Interviewer: The starting design is an antibody Fv against a hemerythrin-like domain-containing protein from Pseudomonadota.

The target sequence is: MKRSEPLIALSREHHGALSLALRARRVAHEGEPGSVRNLADLVRRKFETELKPHFDQEENWLLPVLARAGEKMLVERTLAEHAELTDLADRLASPRPRVLLAFADALSRHVRFEERELFPAVERLPNYAGKVAEKIS

The starting design is: VH: EVQLVQSGAEVKKPGASVKVSCKASGYTSTRYNYHWVRQAPGQGLEWIGGIPPYLGLTFYRRKFQGRVTMTADTSTSTVYMELSSLRSEDTAVYYCARERSGRPHLGYWGQGTLVTVSS VL: DVQVTQSPSSLSASVGDRVTITCRSSESISLGKYRNRLSWYLHKPGKAPQLLIYEASKKASGVPDRFSGSGSGTDFTLTISSLQPEDFATYYCQQSLAPPWTFGQGTKVEIK

Co-folded model of the target and the binder:
């Protein structure tokens, strides 16, 4: 299954997010307090430098097209999952294995939702090329 | 502190092209979206287009399609707007602007570049 | 395209006056339940525009408390509770729901 431009860049970032989630899940199950603290600090840094910008691009450039097309449920779910991940990232300032695991699970589910439901819905829009056709690459 | 510094004023003849640069200084990221907005004498603000360099996309207002090209050089934190086939009604102050914190509002603005098109 | 229309196009006021400017969009510019994609800018000749309000009601950093925004969906308002000498300028609303982003025609606030 091929991904259209511009979604290829966002989809590549999903690989890094899944890798982070896998690592976070492993560290949370082991439960060693120093390792949990260190990974929580890394997660918070990557959230600010990588995940939050990723969410911003989706919210600024993808969700409006879906909203105008009447895909209200997909838009609301995306915003809700972004808010959930933001809350969990903030709670990792006081890191606990359960919070780290919750973040890992939420991140994995969110990436799967975007790849399986959100991105295909964007690609099926009859005017997707029309909104992008106001651009010249 | 983000600062956007634009290239200097230009005087052009009809039919020529102009390329305006906008250099971001301070702490910057390749993930921020940039926009170009102009104001002709006696007129309001007019959005020309946007460049989210992270996505590798550009968006232009329909009236400028075919005449405008927006590019980014992420290694130098500089964005460019080139407008071709200039007409006298293209005389305006051209602003670059950046979204603030990834939100879709223009929180940082360059000082503006006056482009004058006259015969 | 989403159009936004301001009212009035100009007004005269004195220092200390309360000023109200409205912005109406041709369609709803809400994203989800809580995100109104409407911003307000202040612009003086020879200077760059300055962001005042985003998401319809949130003040940008450094913006005085006398500025406030309200509204949702299609109808939005900028209020200046007590006009100051530095507030004589042109004000623009802008929708940023989807490209092309569009500005209102502007509201010039002049000294009476």
């Amino acid at each position: 299954m091929k991904r259209s431009e511009p979604l290829i860049a966002l989809s590549r970032e999903h690989h890094g997010a899944l890798s982070l989630a896998l690592r976070a899940r492993r560290v949370a199950h082991e439960g060693e307090p120093g390792s949990v603290r260190n990974l929580a600090d890394l997660v918070r840094r990557k959230f600010e430098t990588e995940l939050k910008p990723h969410f911003d691009q989706e919210e600024n450039w993808l969700l409006p097209v879906l909203a105008r097309a009447g895909e209200k449920m997909l838009v609301e779910r995306t915003l809700a999952e972004h808010a959930e991940l933001t809350d969990l990232a903030d709670r990792l300032a006081s890191p606990r294995p359960r919070v780290l695991l919750a973040f890992a699970d939420a991140l994995s589910r969110h990436v799967r939702f975007e790849e399986r439901e959100l991105f295909p819905a964007v690609e099926r829009l009859p005017n997707y090329a029309g909104k992008v056709a106001e651009k010249i690459s | 502190e983000v600062q956007l510094v634009q290239s200097g004023a230009e005087v052009k003849k009809p039919g020529a092209s102009v390329k305006v640069s906008c250099k971001a200084s301070g702490y910057t990221s390749t993930r921020y979206n940039y926009h170009w907005v102009r104001q002709a004498p006696g007129q309001g603000l007019e959005w020309i287009g946007g460049i989210p360099p992270y996505l590798g996309l550009t968006f232009y207002r329909r009236k400028f399609q075919g005449r405008v090209t927006m590019t980014a050089d992420t290694s130098t934190s500089t964005v460019y707007m080139e407008l071709s086939s200039l007409r006298s009604e293209d005389t305006a102050v051209y602003y670059c602007a950046r979204e603030r914190s990834g939100r879709p509002h223009l929180g940082y603005w360059g000082q503006g570049t006056l482009v004058t098109v006259s015969s | 395209d989403v159009q936004v229309t301001q009212s009035p196009s100009s007004l005269s006021a004195s220092v200390g006056d309360r000023v109200t400017i409205t912005c109406r969009s041709s369609e709803s510019i809400s994203l989800g339940k809580y995100r109104n994609r409407l911003s307000w800018y202040l612009h003086k000749p020879g200077k760059a525009p300055q962001l005042l309000i985003y998401e319809a009601s949130k003040k940008a950093s450094g913006v005085p408390d006398r500025f406030s925004g309200s509204g949702s969906g299609t109808d939005f308002t900028l209020t200046i509770s007590s006009l100051q000498p530095e507030d004589f300028a042109t004000y623009y609303c802008q929708q940023s729901l989807a490209p092309p982003w569009t500005f209102g025609q502007g509201t010039k606030v002049e000294i009476k």

How does it sit?

Designer: It lies mostly against helices. VH covers the target's Leu10, Glu13, Gln57, Asn60 and Trp61, while VL reaches target Pro64 and forms salt bridges with Glu59 and Arg68. All structures and binding effects here are computed, not measured in a laboratory. Binder residues are marked VH or VL, numbered sequentially along each chain.

Interviewer: What does the first trial, VH Ser101His, do?

Designer: The serine only grazes target Asp56. Predicted affinity is about unchanged, so the start remains the working design. The pose shifts and the histidine merely brushes target Pro53, suggesting that neither side chain contributes much.

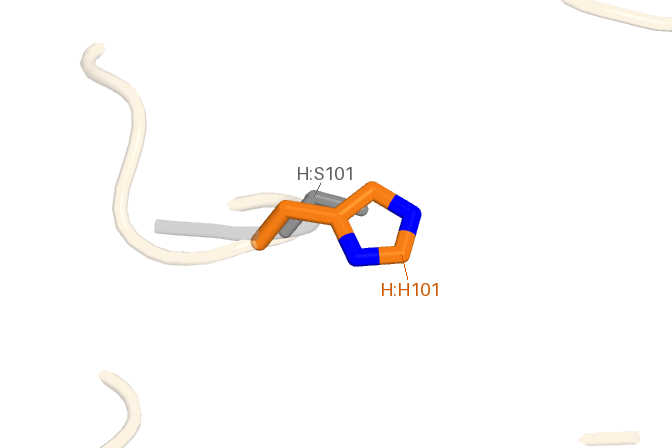
VH Ser101His, with the old binder laid onto the new pose; close-ups show old side chains gray, new ones orange and any target residues blue. Here and below, any dashes link polar atoms that lie close in one sampled model; the description keeps to bonds found in a majority of the models.

Interviewer: And VH Tyr54Asn?

Designer: The tyrosine rests on target Leu10, Glu13 and Gln57, hydrogen-bonding to Glu13. The mutation is predicted to be harmless, but is not kept. Asparagine hydrogen-bonds to target Gln57, which may offset the lost packing.

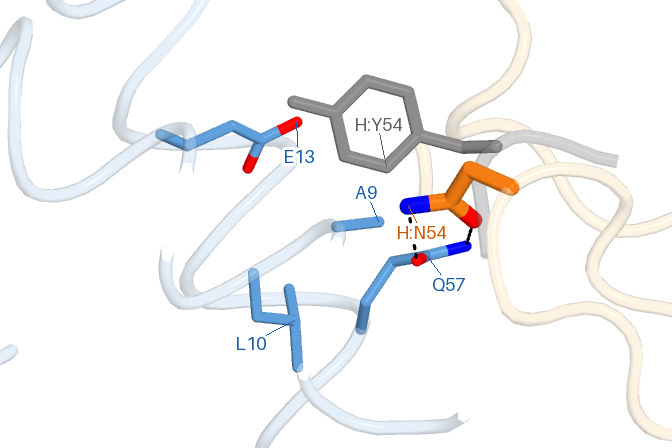
VH Tyr54Asn beside target Leu10, Glu13 and Gln57.

Interviewer: What about VH Pro52Glu + VH Pro104Arg + VL Leu31Thr + VL Ala98Tyr?

Designer: On the target, the prolines touch Trp61 and Asn60 respectively, the leucine Leu63 and Val75, and the alanine Arg68. The predicted effect is negative, and the set is dropped. No reliable pose emerges. Putting polar groups against hydrophobic surface could be costly, but no single mutation can be blamed.

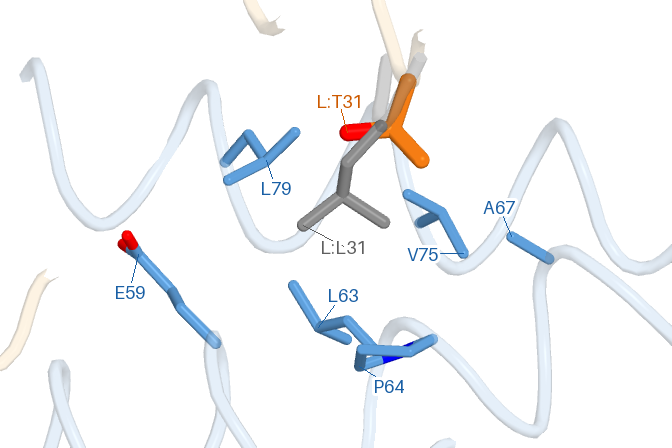
VL Leu31Thr, laid onto the earlier pose, near target Leu63 and Val75.

Interviewer: How does VH Leu57Ser + VH Gly102Phe + VL Leu97Phe fare?

Designer: The VH leucine touches target Pro6, the glycine backbone bonds to target Asn60, and the VL leucine meets target Pro64 and Arg68. Predicted affinity holds level, and the working design stays. VH Phe102 keeps the backbone bond and adds packing against target Pro53 and Asp56, VL Phe97 keeps the same partners, and the serine loses steady contact. Gains and losses may cancel.

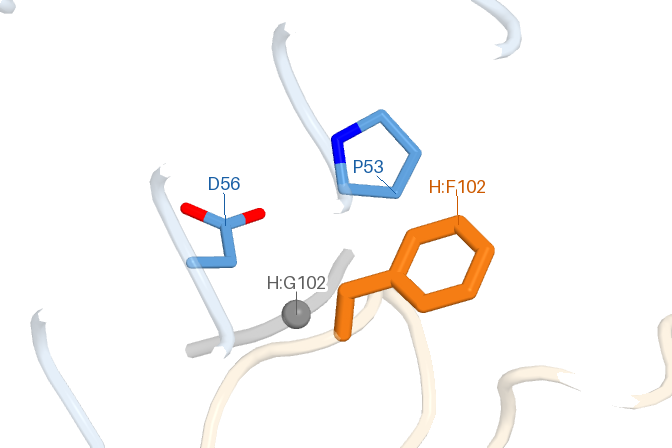
VH Gly102Phe with target Pro53 and Asp56.

Interviewer: What happens with VH Arg31Leu + VH Leu55Asn + VL Gly32Leu + VL Lys33Tyr?

Designer: The arginine forms a salt bridge with target Glu13 and contacts Thr49, Pro53 and Gln57. The leucine lies against target Leu10, Gln57 and Trp61. The glycine skims target Val75 and Leu79, and the lysine has no steady partner. The set is predicted to weaken binding and is discarded. The pose is uncertain, so lost VH contacts are only a possible cause.

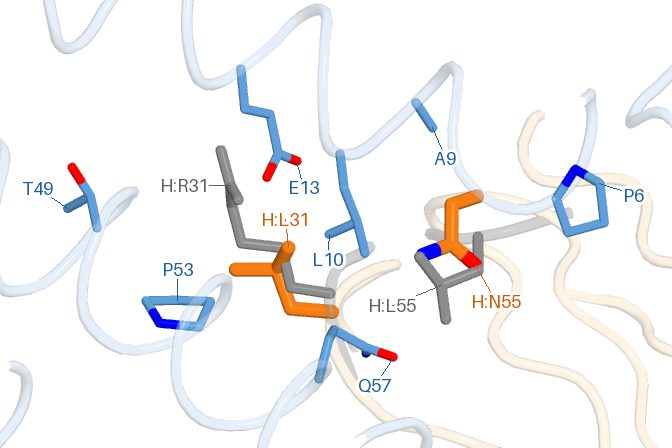
VH Arg31Leu + VH Leu55Asn near target Leu10, Glu13 and Gln57.

Interviewer: And VH Asn33Lys + VH Leu55Asn + VL Lys33Thr?

Designer: VH Asn33 hydrogen-bonds to target Gln57 and touches Trp61, both also partners of the leucine, while the VL lysine is free. Predicted affinity falls, and nothing carries forward. There is no dependable pose. Two setbacks now share VH Leu55Asn, hinting that this spot needs a hydrophobic side chain, though neither isolates it.

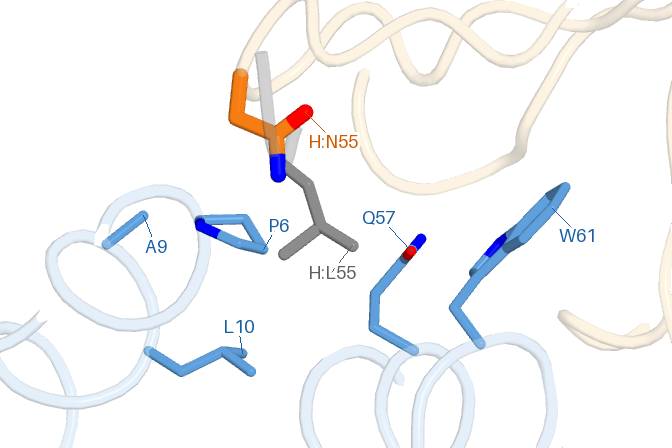
VH Leu55Asn, laid onto the earlier pose, near target Leu10, Gln57 and Trp61.

Interviewer: What of VH Pro52Asn + VH Thr58Ile + VH Pro104Arg + VL Ala98Val?

Designer: The prolines meet target Trp61 and Asn60, the threonine grazes target Ile136, and the alanine touches target Arg68. Predicted affinity rises, making this the working design. VH Ile58 packs against target Ile136 and bonds backbone to backbone with Glu134. VH Asn52 hydrogen-bonds to target Gln57 and VH Arg104 to target Asn60, while the valine stays on target Arg68. Isoleucine is hydrophobic and favors strands, so it plausibly suits this target strand, but the credit belongs to the set.

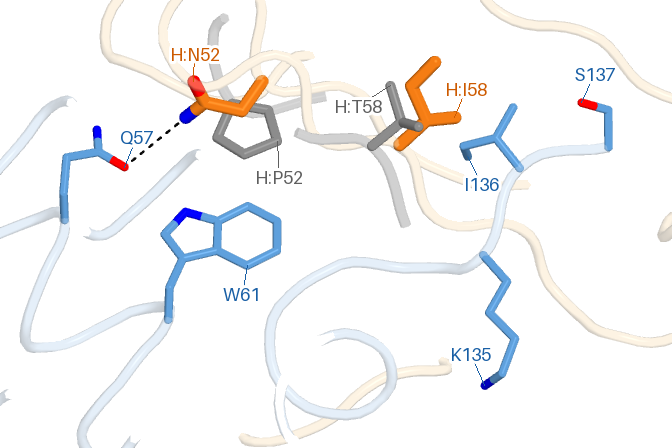
VH Thr58Ile + VH Pro52Asn with target Gln57, Trp61 and Ile136.

Interviewer: From there, what does VH Asn52Leu + VL Tyr34Asn do?

Designer: The asparagine bonds to target Gln57, and the tyrosine leans on target Leu79. The pair is predicted to be harmful and is left behind. Either lost contact might matter, but without a trustworthy pose the cause stays open.

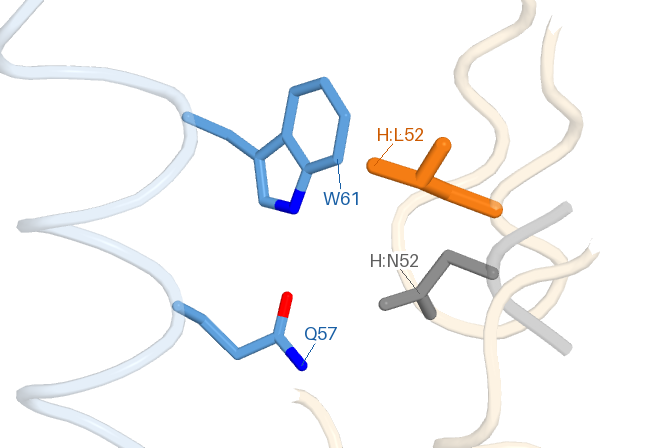
VH Asn52Leu beside target Gln57 and Trp61.

Interviewer: And VH Leu55Val + VL Gly32Tyr + VL Arg35His?

Designer: On the target, the leucine touches Gln57 and Trp61, the glycine skims Val75 and Leu79, and the arginine pairs with Glu59. Predicted affinity falls sharply, so the working design stands. No pose is convincing. Shorter hydrophobic reach, crowding at the former glycine and a lost salt bridge could each contribute.

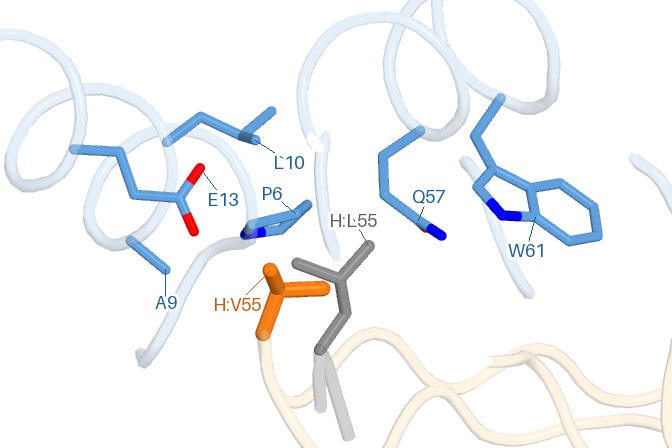
VH Leu55Val near target Leu10, Gln57 and Trp61.

Interviewer: What about VL Leu97Phe alone?

Designer: The leucine now touches target Pro64. The predicted effect is neutral, and the mutation is not adopted. The ring reaches target Arg68 too, but VL contacts with target Val75 and Leu79 slip away, perhaps balancing the gain.

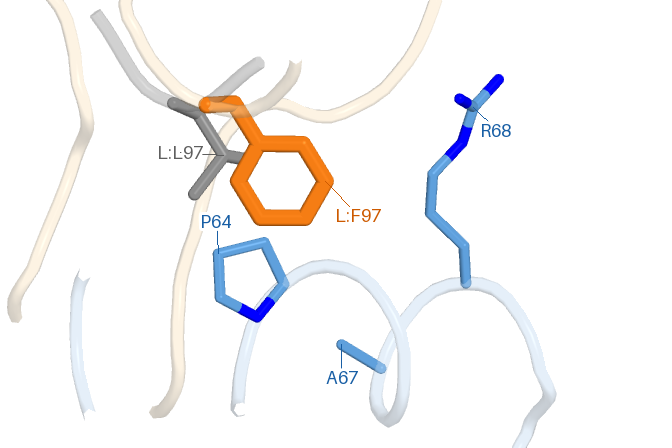
VL Leu97Phe with target Pro64, Ala67 and Arg68.

Interviewer: And VH Arg104Pro + VL Leu97Phe?

Designer: The arginine hydrogen-bonds to the side chain and backbone of target Asn60, and the leucine sits on target Pro64. This pair is predicted to strengthen binding and enters the working design. The restored proline simply packs against target Asn60, while phenylalanine spans target Pro64 and Arg68. Since phenylalanine alone changes little, proline probably makes the difference here, perhaps by stiffening its loop.

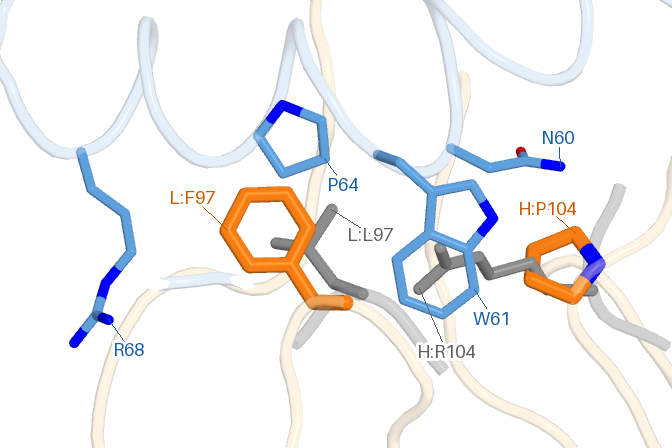
VH Arg104Pro + VL Leu97Phe with target Asn60, Pro64 and Arg68.

Interviewer: How does VH Pro53Leu fare?

Designer: This proline makes no lasting contact with the target. The predicted effect is positive, and the mutation is kept. Leucine makes none either, so contacts do not explain the result. It may let the surrounding loop settle differently.

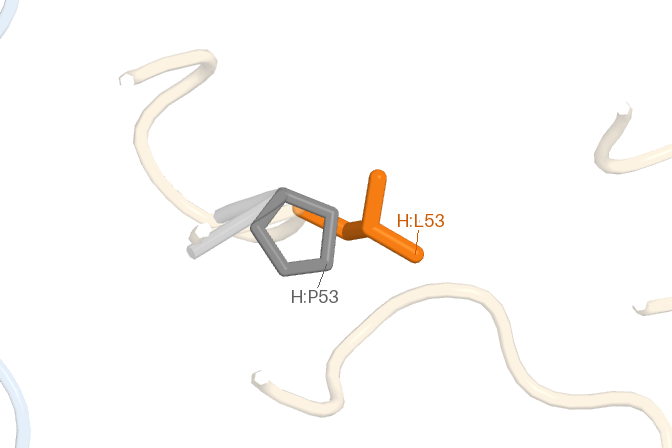
VH Pro53Leu, with no target residue close enough to draw.

Interviewer: What happens with VH Arg31Gln + VH Leu57Ile?

Designer: The arginine pairs with target Glu13, and the leucine touches target Pro6 and Ala133. Predicted affinity hardly moves, and neither is retained. Isoleucine keeps both contacts, while glutamine only brushes target Thr49, Pro53 and Gln57. That salt bridge therefore seems dispensable.

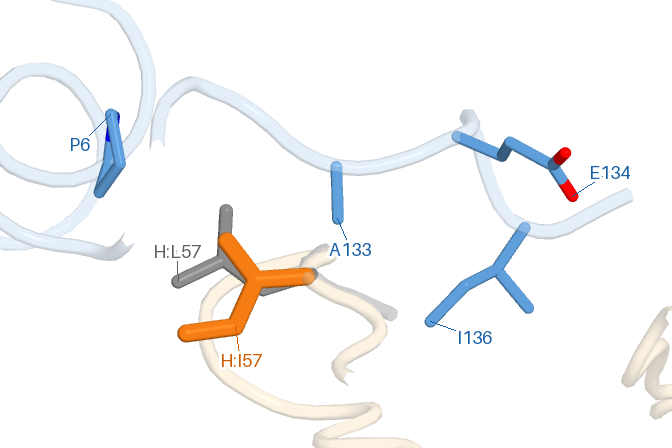
VH Leu57Ile near target Pro6 and Ala133.

Interviewer: And VH Arg31Tyr + VH Asn52Leu + VH Tyr54Phe?

Designer: The arginine and tyrosine both bond to target Glu13, with the ring also covering target Pro53 and Gln57. The asparagine bonds to target Gln57. The combination is predicted to be helpful and becomes the working design. VH Tyr31 hydrogen-bonds to target Glu13 and lies across Pro53 and Gln57. VH Leu52 meets target Trp61, and VH Phe54 covers target Ala9, Leu10, Glu13 and Gln57. The likely benefit is more hydrophobic packing while the glutamate keeps a polar partner. VH Asn52Leu also appears in an earlier setback, so its company seems to matter.

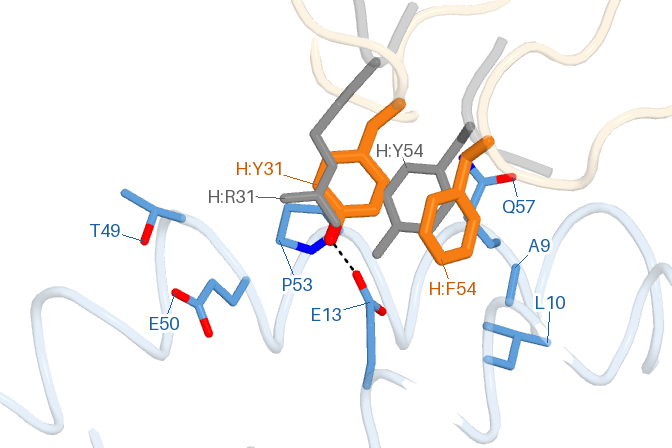
VH Tyr54Phe + VH Arg31Tyr with target Leu10, Glu13, Pro53 and Gln57.

Interviewer: What about VH Asn33His + VH Leu52Phe + VH Gly102Asn + VL Glu27Trp?

Designer: On the target, the asparagine grazes Gln57 and Trp61, the leucine touches Trp61, the glycine backbone bonds to Asn60, and the glutamate pairs with Arg68. The predicted effect is strongly negative, and the set is dropped. The pose shifts, with both new VH rings against target Trp61 and VH Asn102 bonding to target Gln57. Tryptophan replaces the salt bridge to target Arg68 with packing, and VH Gly56 loses its backbone bond to target Ile136. Crowding and the lost charge pair are plausible causes.

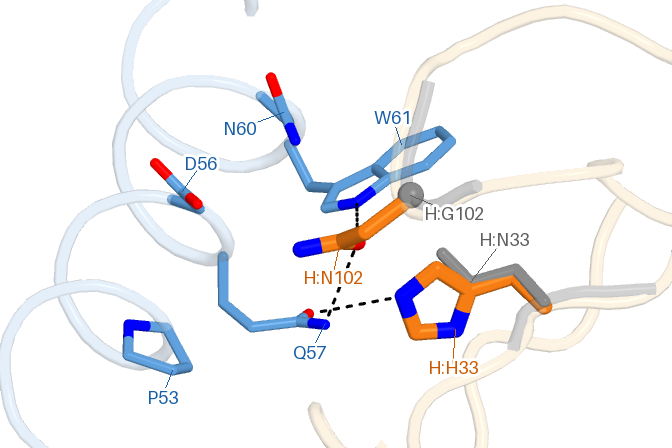
VH Gly102Asn + VH Asn33His near target Gln57, Asn60 and Trp61, with the old binder laid onto the new pose.

Interviewer: Which design comes out best overall?

Designer: The one carrying VH Arg31Tyr + Pro52Leu + Pro53Leu + Tyr54Phe + Thr58Ile and VL Leu97Phe + Ala98Val. Its predicted binding is far stronger than the start's, with a confidently modelled interface.

Its sequence is: VH: EVQLVQSGAEVKKPGASVKVSCKASGYTSTYYNYHWVRQAPGQGLEWIGGILLFLGLIFYRRKFQGRVTMTADTSTSTVYMELSSLRSEDTAVYYCARERSGRPHLGYWGQGTLVTVSS VL: DVQVTQSPSSLSASVGDRVTITCRSSESISLGKYRNRLSWYLHKPGKAPQLLIYEASKKASGVPDRFSGSGSGTDFTLTISSLQPEDFATYYCQQSFVPPWTFGQGTKVEIK

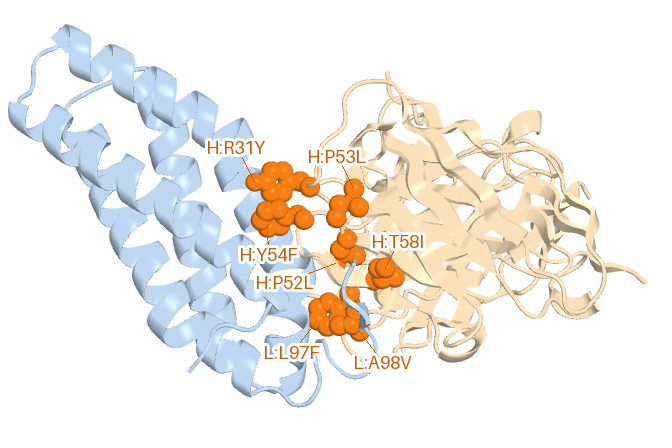
The final complex, with the target pale blue, the binder pale orange and side chains that differ from the start as orange spheres.

Interviewer: So what does this target want from a binder?

Designer: The predictions favor hydrophobic cover over target Leu10 and Trp61, from VH Leu52, Phe54 and Leu55, with VH Tyr31 hydrogen-bonding to target Glu13. They favor backbone pairing from VH Gly56 and Ile58 to target Ile136 and Glu134, proline over arginine at VH 104 beside target Asn60, and leucine at VH 53 despite its lack of contact.

In the favored design, VL Leu31, Phe97 and Val98 pack around target Pro64, while VL Glu27 and Arg35 complement the charges of target Arg68 and Glu59. The predictions argue against removing those charges, making VH 55 polar or shorter, and crowding target Trp61 with extra rings, though each warning rests on combined mutations.